User: The target is a periplasmic chaperone from Haemophilus influenzae HK1212: MLDIPPKPSKAFLESNQNFLQFAVRSRLKFFYRPENLPMKPEEAYKMVRWQAVSNGVNVNNPTPYYLSYVSAEVNRTPLKKVRMVAPFSQAVFEGKGTHKGDKLKWYLVNDYGGDSTGEAVLQ

The starting binder is a nanobody: EVQLVESGGGVVQPGGSLRLSCVASRIDFEDSAMAWYRQTPGNQRDWLATILSDGGALYADSVKGRFTVSRDNAKNTVYLQMNSLRPEDTALYYCRDMIRKYWGQGTLVTVSS

A model of the two together, with the target as the first chain:
Amino acid sequence: MLDIPPKPSKAFLESNQNFLQFAVRSRLKFFYRPENLPMKPEEAYKMVRWQAVSNGVNVNNPTPYYLSYVSAEVNRTPLKKVRMVAPFSQAVFEGKGTHKGDKLKWYLVNDYGGDSTGEAVLQ
Amino acid sequence: EVQLVESGGGVVQPGGSLRLSCVASRIDFEDSAMAWYRQTPGNQRDWLATILSDGGALYADSVKGRFTVSRDNAKNTVYLQMNSLRPEDTALYYCRDMIRKYWGQGTLVTVSS
């Protein structure tokens, strides 16, 4: 199992439109990771904003990384429509009874067969 | 209880192709993430590919360009299309529910002359 984290910088992605287009076209098959990007994936996971909304949780990915979420739960209740969130994008993971201040647990996988779990507090 | 049944394994010559299937039951399949692994005797199971609920796919470097994972939510089935098979692809192939951590029984693929 390869342990190479994805590290695209925001400046790199903003100045390299071909990289972003290639990543979008290739996301169903594999992801590219430039070797010289400064941000570690663990830092990117912490930048994700999780906001309570009327039909669940809005997931705001302000990072240059694809975030391949497998599951997420709020107070031990799984959310629905959990999915990959593209760089600089948002998605709603559906659920009932989500409120600001609730604890969320997330689970994602990387393209090397590894996985990560973490927690957040709904904003 | 989740039940996963793999099929489609068999004997094939080098350069050949096979398509594996994994039928899942007793899960909310459209919200699932499914993966394929393989195992040779005496070794750990090696990850090959993951398909997310939205169809997004991830691949190990060893199989990129040769293997394609896909899903048919109406049939509760995930597939692994294997092309350009090599003798080193000989293994027992397993499907996995990544959320509930269940494994199937496996289907044997043998690549030999």

How does it sit?

Model: Numbering each chain sequentially, the binder's CDR1 pairs Asp31 with target Lys80 and sets Ala33 against target Val70. CDR2 lies along target Ser68 and Val82 to Met84, while CDR3 reaches target Val70 and Tyr107. Framework Trp47 covers the target's Asp111, Tyr112 and Gly113. All structures and binding effects here come from computation, not experiment.

User: Binder Ser53 hydrogen-bonds to the backbone of target Val82. Evaluate S53T: better, worse or equivalent?

Model: Worse, by prediction, with no reliable pose. Threonine keeps the hydroxyl, so its extra methyl may crowd the target backbone.

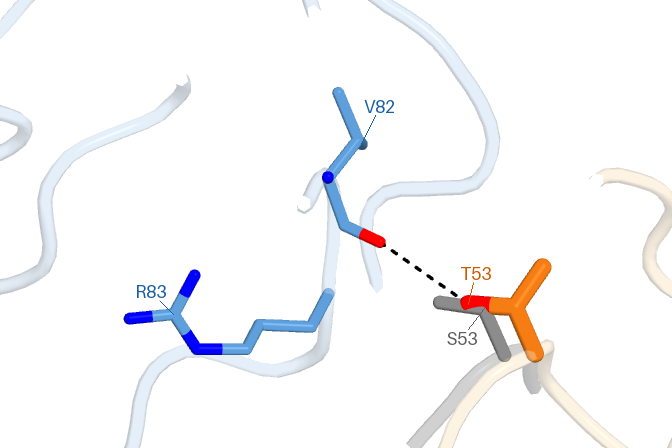
S53T near target Val82 and Arg83, with the old side chain gray, the new one orange and target residues blue. Throughout, dashed lines are the polar contacts of just the one model drawn; some don't hold up in repeat predictions, and the text doesn't count them.

User: Binder Lys101 lies against target Tyr107 and hydrogen-bonds to it. True or false: K101L would cost binding.

Model: True, predicted binding drops sharply, and the docking becomes uncertain. Leucine lacks the reach and charged amine that probably secure this contact.

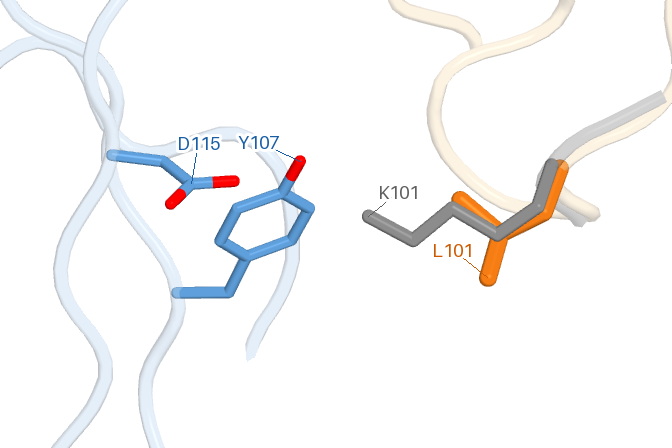
K101L overlaid on the earlier pose, beside target Tyr107 and Asp115.

User: Binder Asp31 salt-bridges target Lys80, Asp54 rests against target Arg83, and Lys101 meets target Tyr107. Does the D31Q, D54F, K101M mutant retain less affinity than the current lead?

Model: Yes, far less is predicted, with no dependable pose. Three charges disappear, including two acids facing basic target residues, but no single replacement can be blamed.

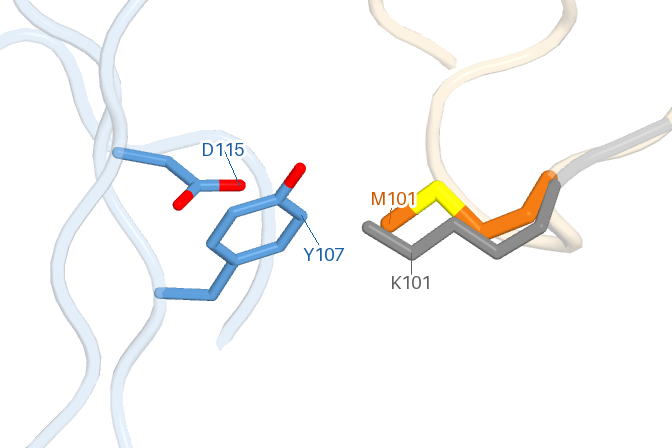
K101M overlaid on the earlier pose, with target Tyr107 and Asp115.

User: Binder Leu52 nestles against target Ser68 and Met84. Suppose L52Y were present. Would the binder be poorer?

Model: Yes, much poorer in the prediction, which cannot place it reliably. The aromatic ring is probably too bulky here.

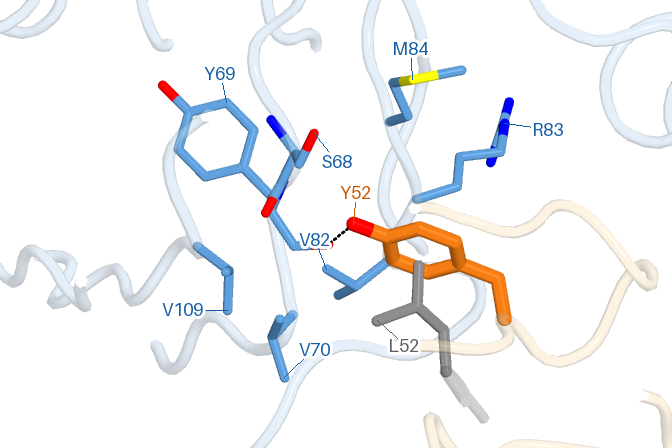
L52Y among target residues including Ser68, Val70 and Met84.

User: Binder Leu58 grazes target Ser68, Val109, Asn110 and Asp111. Can L58F out-bind the current lead?

Model: No, it is predicted to fall far short, without a settled pose. Although leucine's contacts are light, the space may not accept a rigid ring.

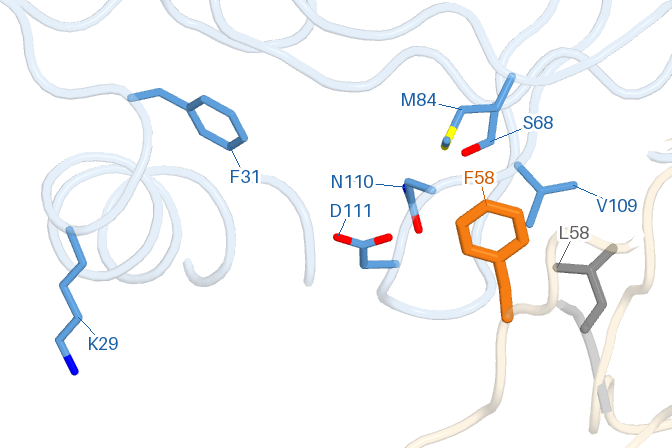
L58F near target Ser68, Met84, Val109 and Asp111.

User: Back at binder Leu52, against target Ser68 and Met84, is L52S a weaker or stronger partner?

Model: Much weaker, the modelling suggests, with no clear docking. Serine removes nonpolar surface, and with tyrosine also faring badly, the site seems to need leucine's size and shape.

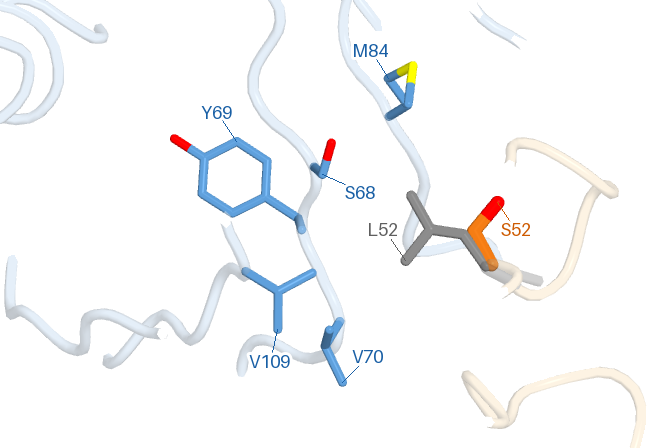
L52S overlaid on the earlier pose, near target Ser68, Val70 and Met84.

User: Binder Leu58 skims target Ser68 and Val109 to Asp111. Evaluate L58E: better, worse or equivalent?

Model: Predicted to be far worse, with placement uncertain. An acid may be unwelcome beside target Val109 and Asp111. Together with the phenylalanine result, this suggests a preference for an aliphatic side chain.

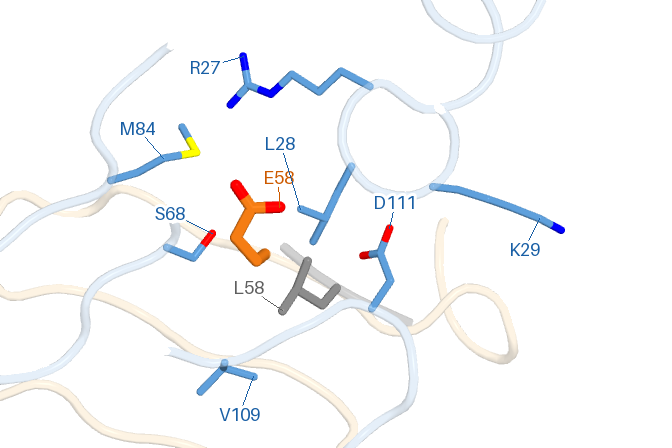
L58E with target residues including Lys29, Val109 and Asp111.

User: Binder Gly56 makes no lasting target contact. True or false: G56N would cost binding.

Model: False; predicted binding rises greatly, and this becomes the current lead. Asn56 settles against target Met84, and binder Asp54 gains a hydrogen bond to that residue's backbone. Asparagine probably both adds contact and steadies CDR2.

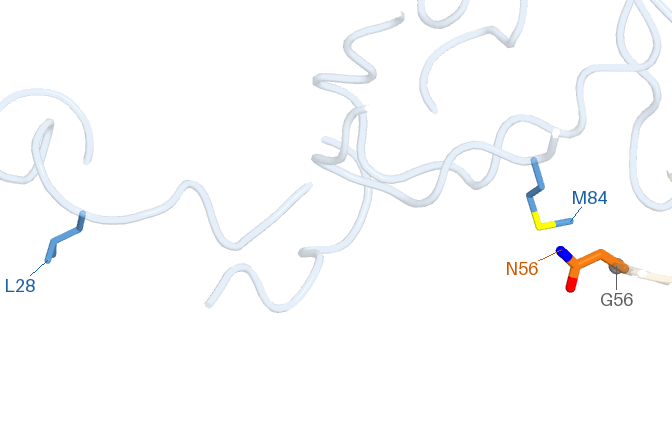
G56N beside target Leu28 and Met84.

User: Now binder Asp54 contacts target Arg83 and Met84, Leu58 leans on target Val109, and Lys101 engages target Tyr107 and salt-bridges target Asp115. Does D54V, L58S, K101W retain less affinity?

Model: Yes, far less by computation, with no trustworthy pose. Valine cannot hydrogen-bond through its side chain, serine offers less nonpolar surface, and tryptophan cannot form a salt bridge. Any of these could contribute.

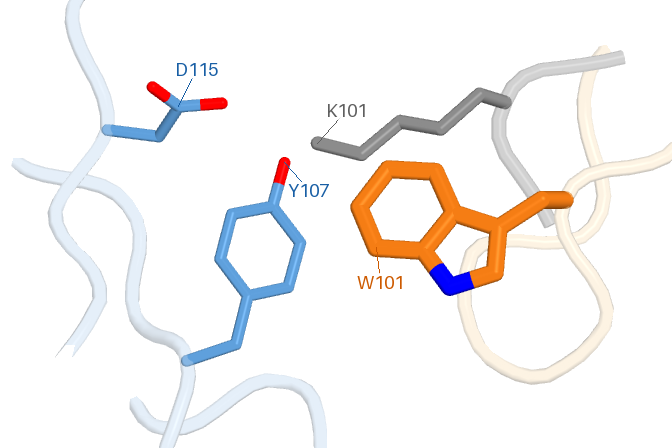
K101W beside target Tyr107 and Asp115.

User: Binder Ser53 still hydrogen-bonds to target Val82's backbone. Suppose S53A were present. Would the binder be poorer?

Model: No, it is predicted to be better, and it becomes the current lead. Ala53 only brushes target Val82, so the hydrogen bond looks dispensable. Given the threonine result, smallness may matter more than a hydroxyl.

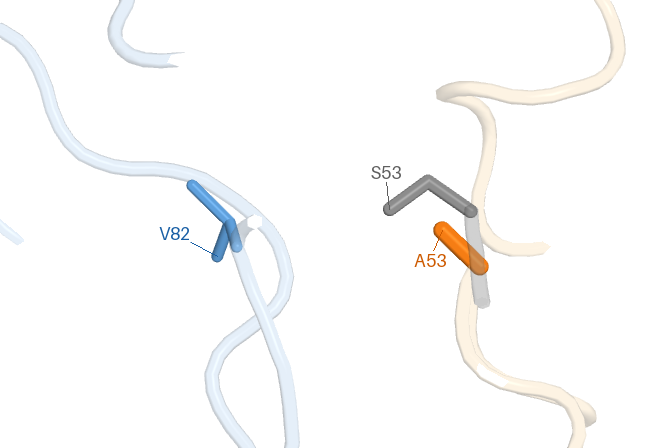
S53A next to target Val82.

User: Binder Ile99 sits against target Val70 and Ser71. Can I99V out-bind the current lead?

Model: No, the prediction is roughly a tie, so Ile99 stays. Valine keeps both contacts, suggesting that isoleucine's extra carbon adds little.

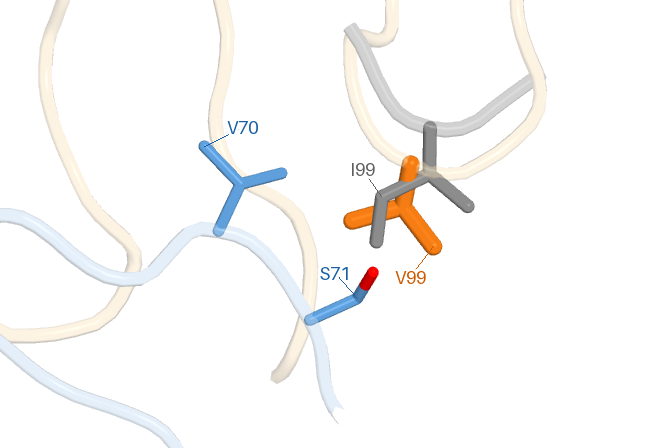
I99V against target Val70 and Ser71.

User: Binder Asp31 pairs with target Lys80, Met98 lightly contacts target Val70, Tyr107 and Val109, and Ile99 meets target Val70 and Ser71. Is D31E, M98L, I99V a weaker or stronger partner?

Model: Stronger, by prediction, and all three enter the current lead. Glu31 lies along target Lys80, salt-bridges target Lys81 and hydrogen-bonds to its backbone. Leu98 presses on target Val70, which Val99 now only grazes. I99V alone was neutral, so glutamate's reach or leucine's fit may explain the gain, but neither is isolated.

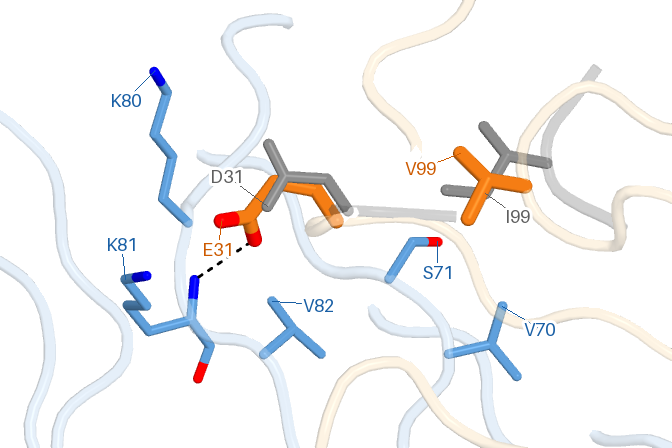
D31E and I99V with target Val70, Ser71, Lys80, Lys81 and Val82.

User: Binder Asp28 just reaches target Lys80. Evaluate D28Y: better, worse or equivalent?

Model: Worse, as modelled. Tyr28 makes no persistent target contact. The acid may have supplied a useful attraction to the lysine, even from the edge.

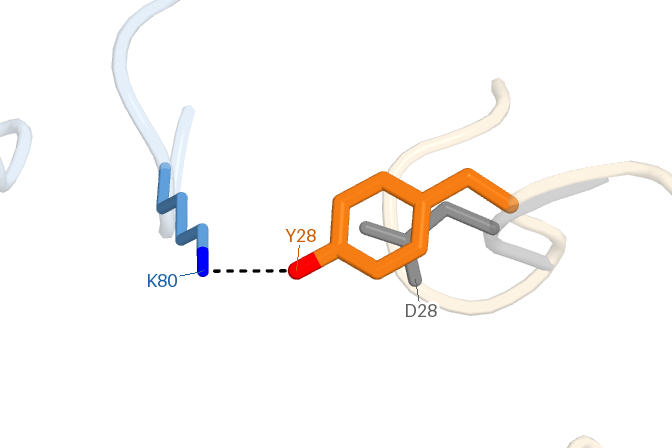
D28Y near target Lys80.

User: Binder Thr50 lightly contacts target Val109. True or false: T50M would cost binding.

Model: True, the predicted loss is large. Met50 makes fuller contact with target Val109, but the pose shifts and binder Leu98 loses its hold on target Val70. The longer side chain probably wedges the binder out of position.

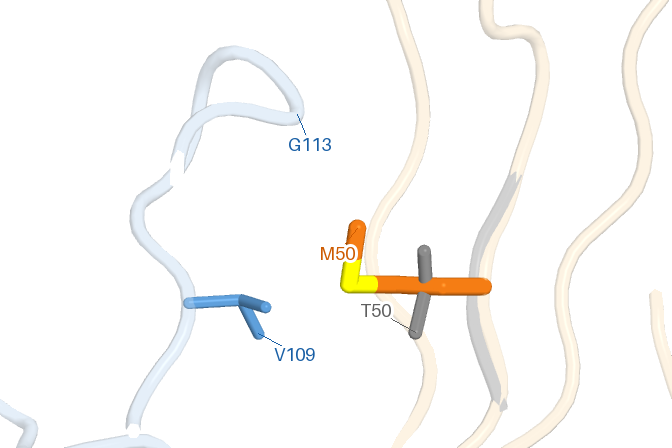
T50M near target Val109 and Gly113, with the old binder overlaid on the new pose.

User: Binder Glu31 engages target Lys80 and Lys81, Leu58 skims target Ser68, Met84 and Val109 to Asp111, and Tyr59 brushes target Asp111. Does E31Y, L58F, Y59I retain less affinity?

Model: Yes, far less is expected, and no convincing pose emerges. L58F alone already hurt the starting design, and E31Y removes a salt-bridging acid, but their shares and that of Y59I cannot be separated.

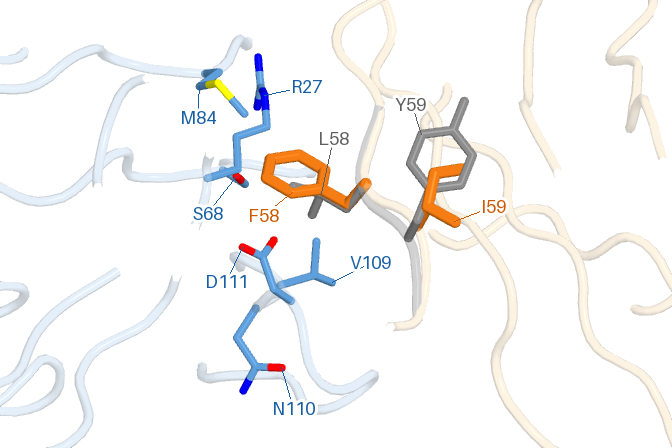
L58F and Y59I overlaid on the earlier pose, near target Ser68, Met84, Val109 and Asp111.

User: Binder Asn56 rests on target Met84. Suppose N56I were present. Would the binder be poorer?

Model: Yes, poorer in the prediction, so Asn56 stays. Ile56 keeps the Met84 contact and binder Val99 moves closer to target Val70, but binder Asp54 loses its hydrogen bond to Met84's backbone. That bond is also absent with glycine, suggesting that asparagine supports the loop shape it needs.

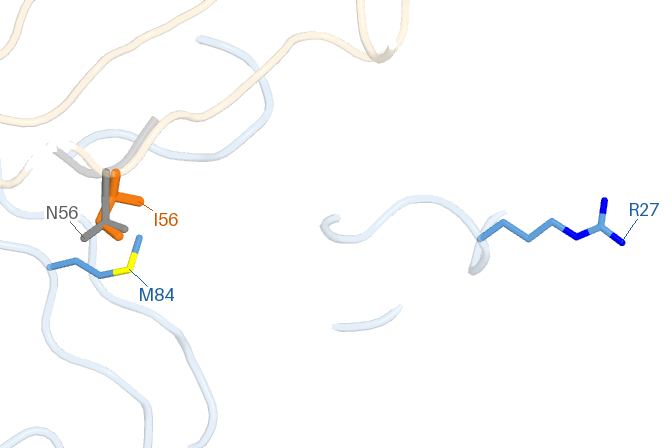
N56I beside target Arg27 and Met84.

User: Which design is best overall?

Model: The one carrying D31E, S53A, G56N, M98L and I99V. It has a confident modelled interface and is predicted to bind far better than the start: EVQLVESGGGVVQPGGSLRLSCVASRIDFEESAMAWYRQTPGNQRDWLATILADGNALYADSVKGRFTVSRDNAKNTVYLQMNSLRPEDTALYYCRDLVRKYWGQGTLVTVSS

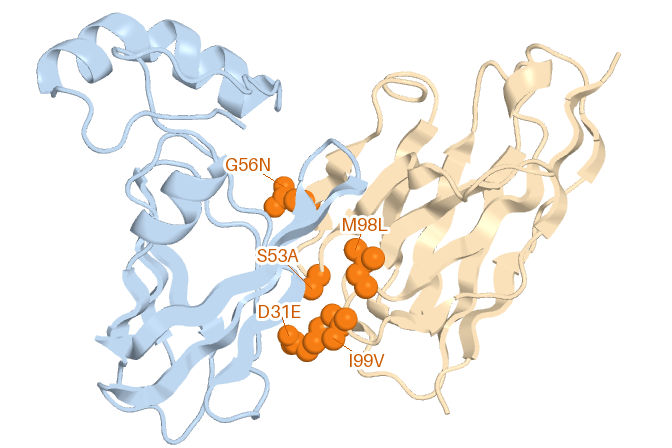
The final complex, with the target pale blue, the binder pale orange and side chains that differ from the start as orange spheres.

User: What does this target want from a binder?

Model: The predictions favor acids facing the target's basic loop: binder Glu31 at Lys80 and Lys81, Asp28 nearby, and Asp54 at Arg83. Around target Met84, they favor a closely fitted CDR2, with leucine at 52, a small alanine at 53, and asparagine at 56, which appears to help Asp54 bond to the target backbone.

Binder Ala33 and Leu98 give target Val70 nonpolar partners, while position 99 accepts isoleucine or valine. Binder Trp47 covers target Asp111 to Gly113, though no mutant tests it. Leu58 and Lys101 are not among the final design's main contacts, yet every mutant replacing either fares badly, so both look worth keeping.

The predictions argue against extra bulk at binder positions 50, 52, 53 and 58, serine at 52, an acid at 58, isoleucine at 56, and removing charges that complement the target.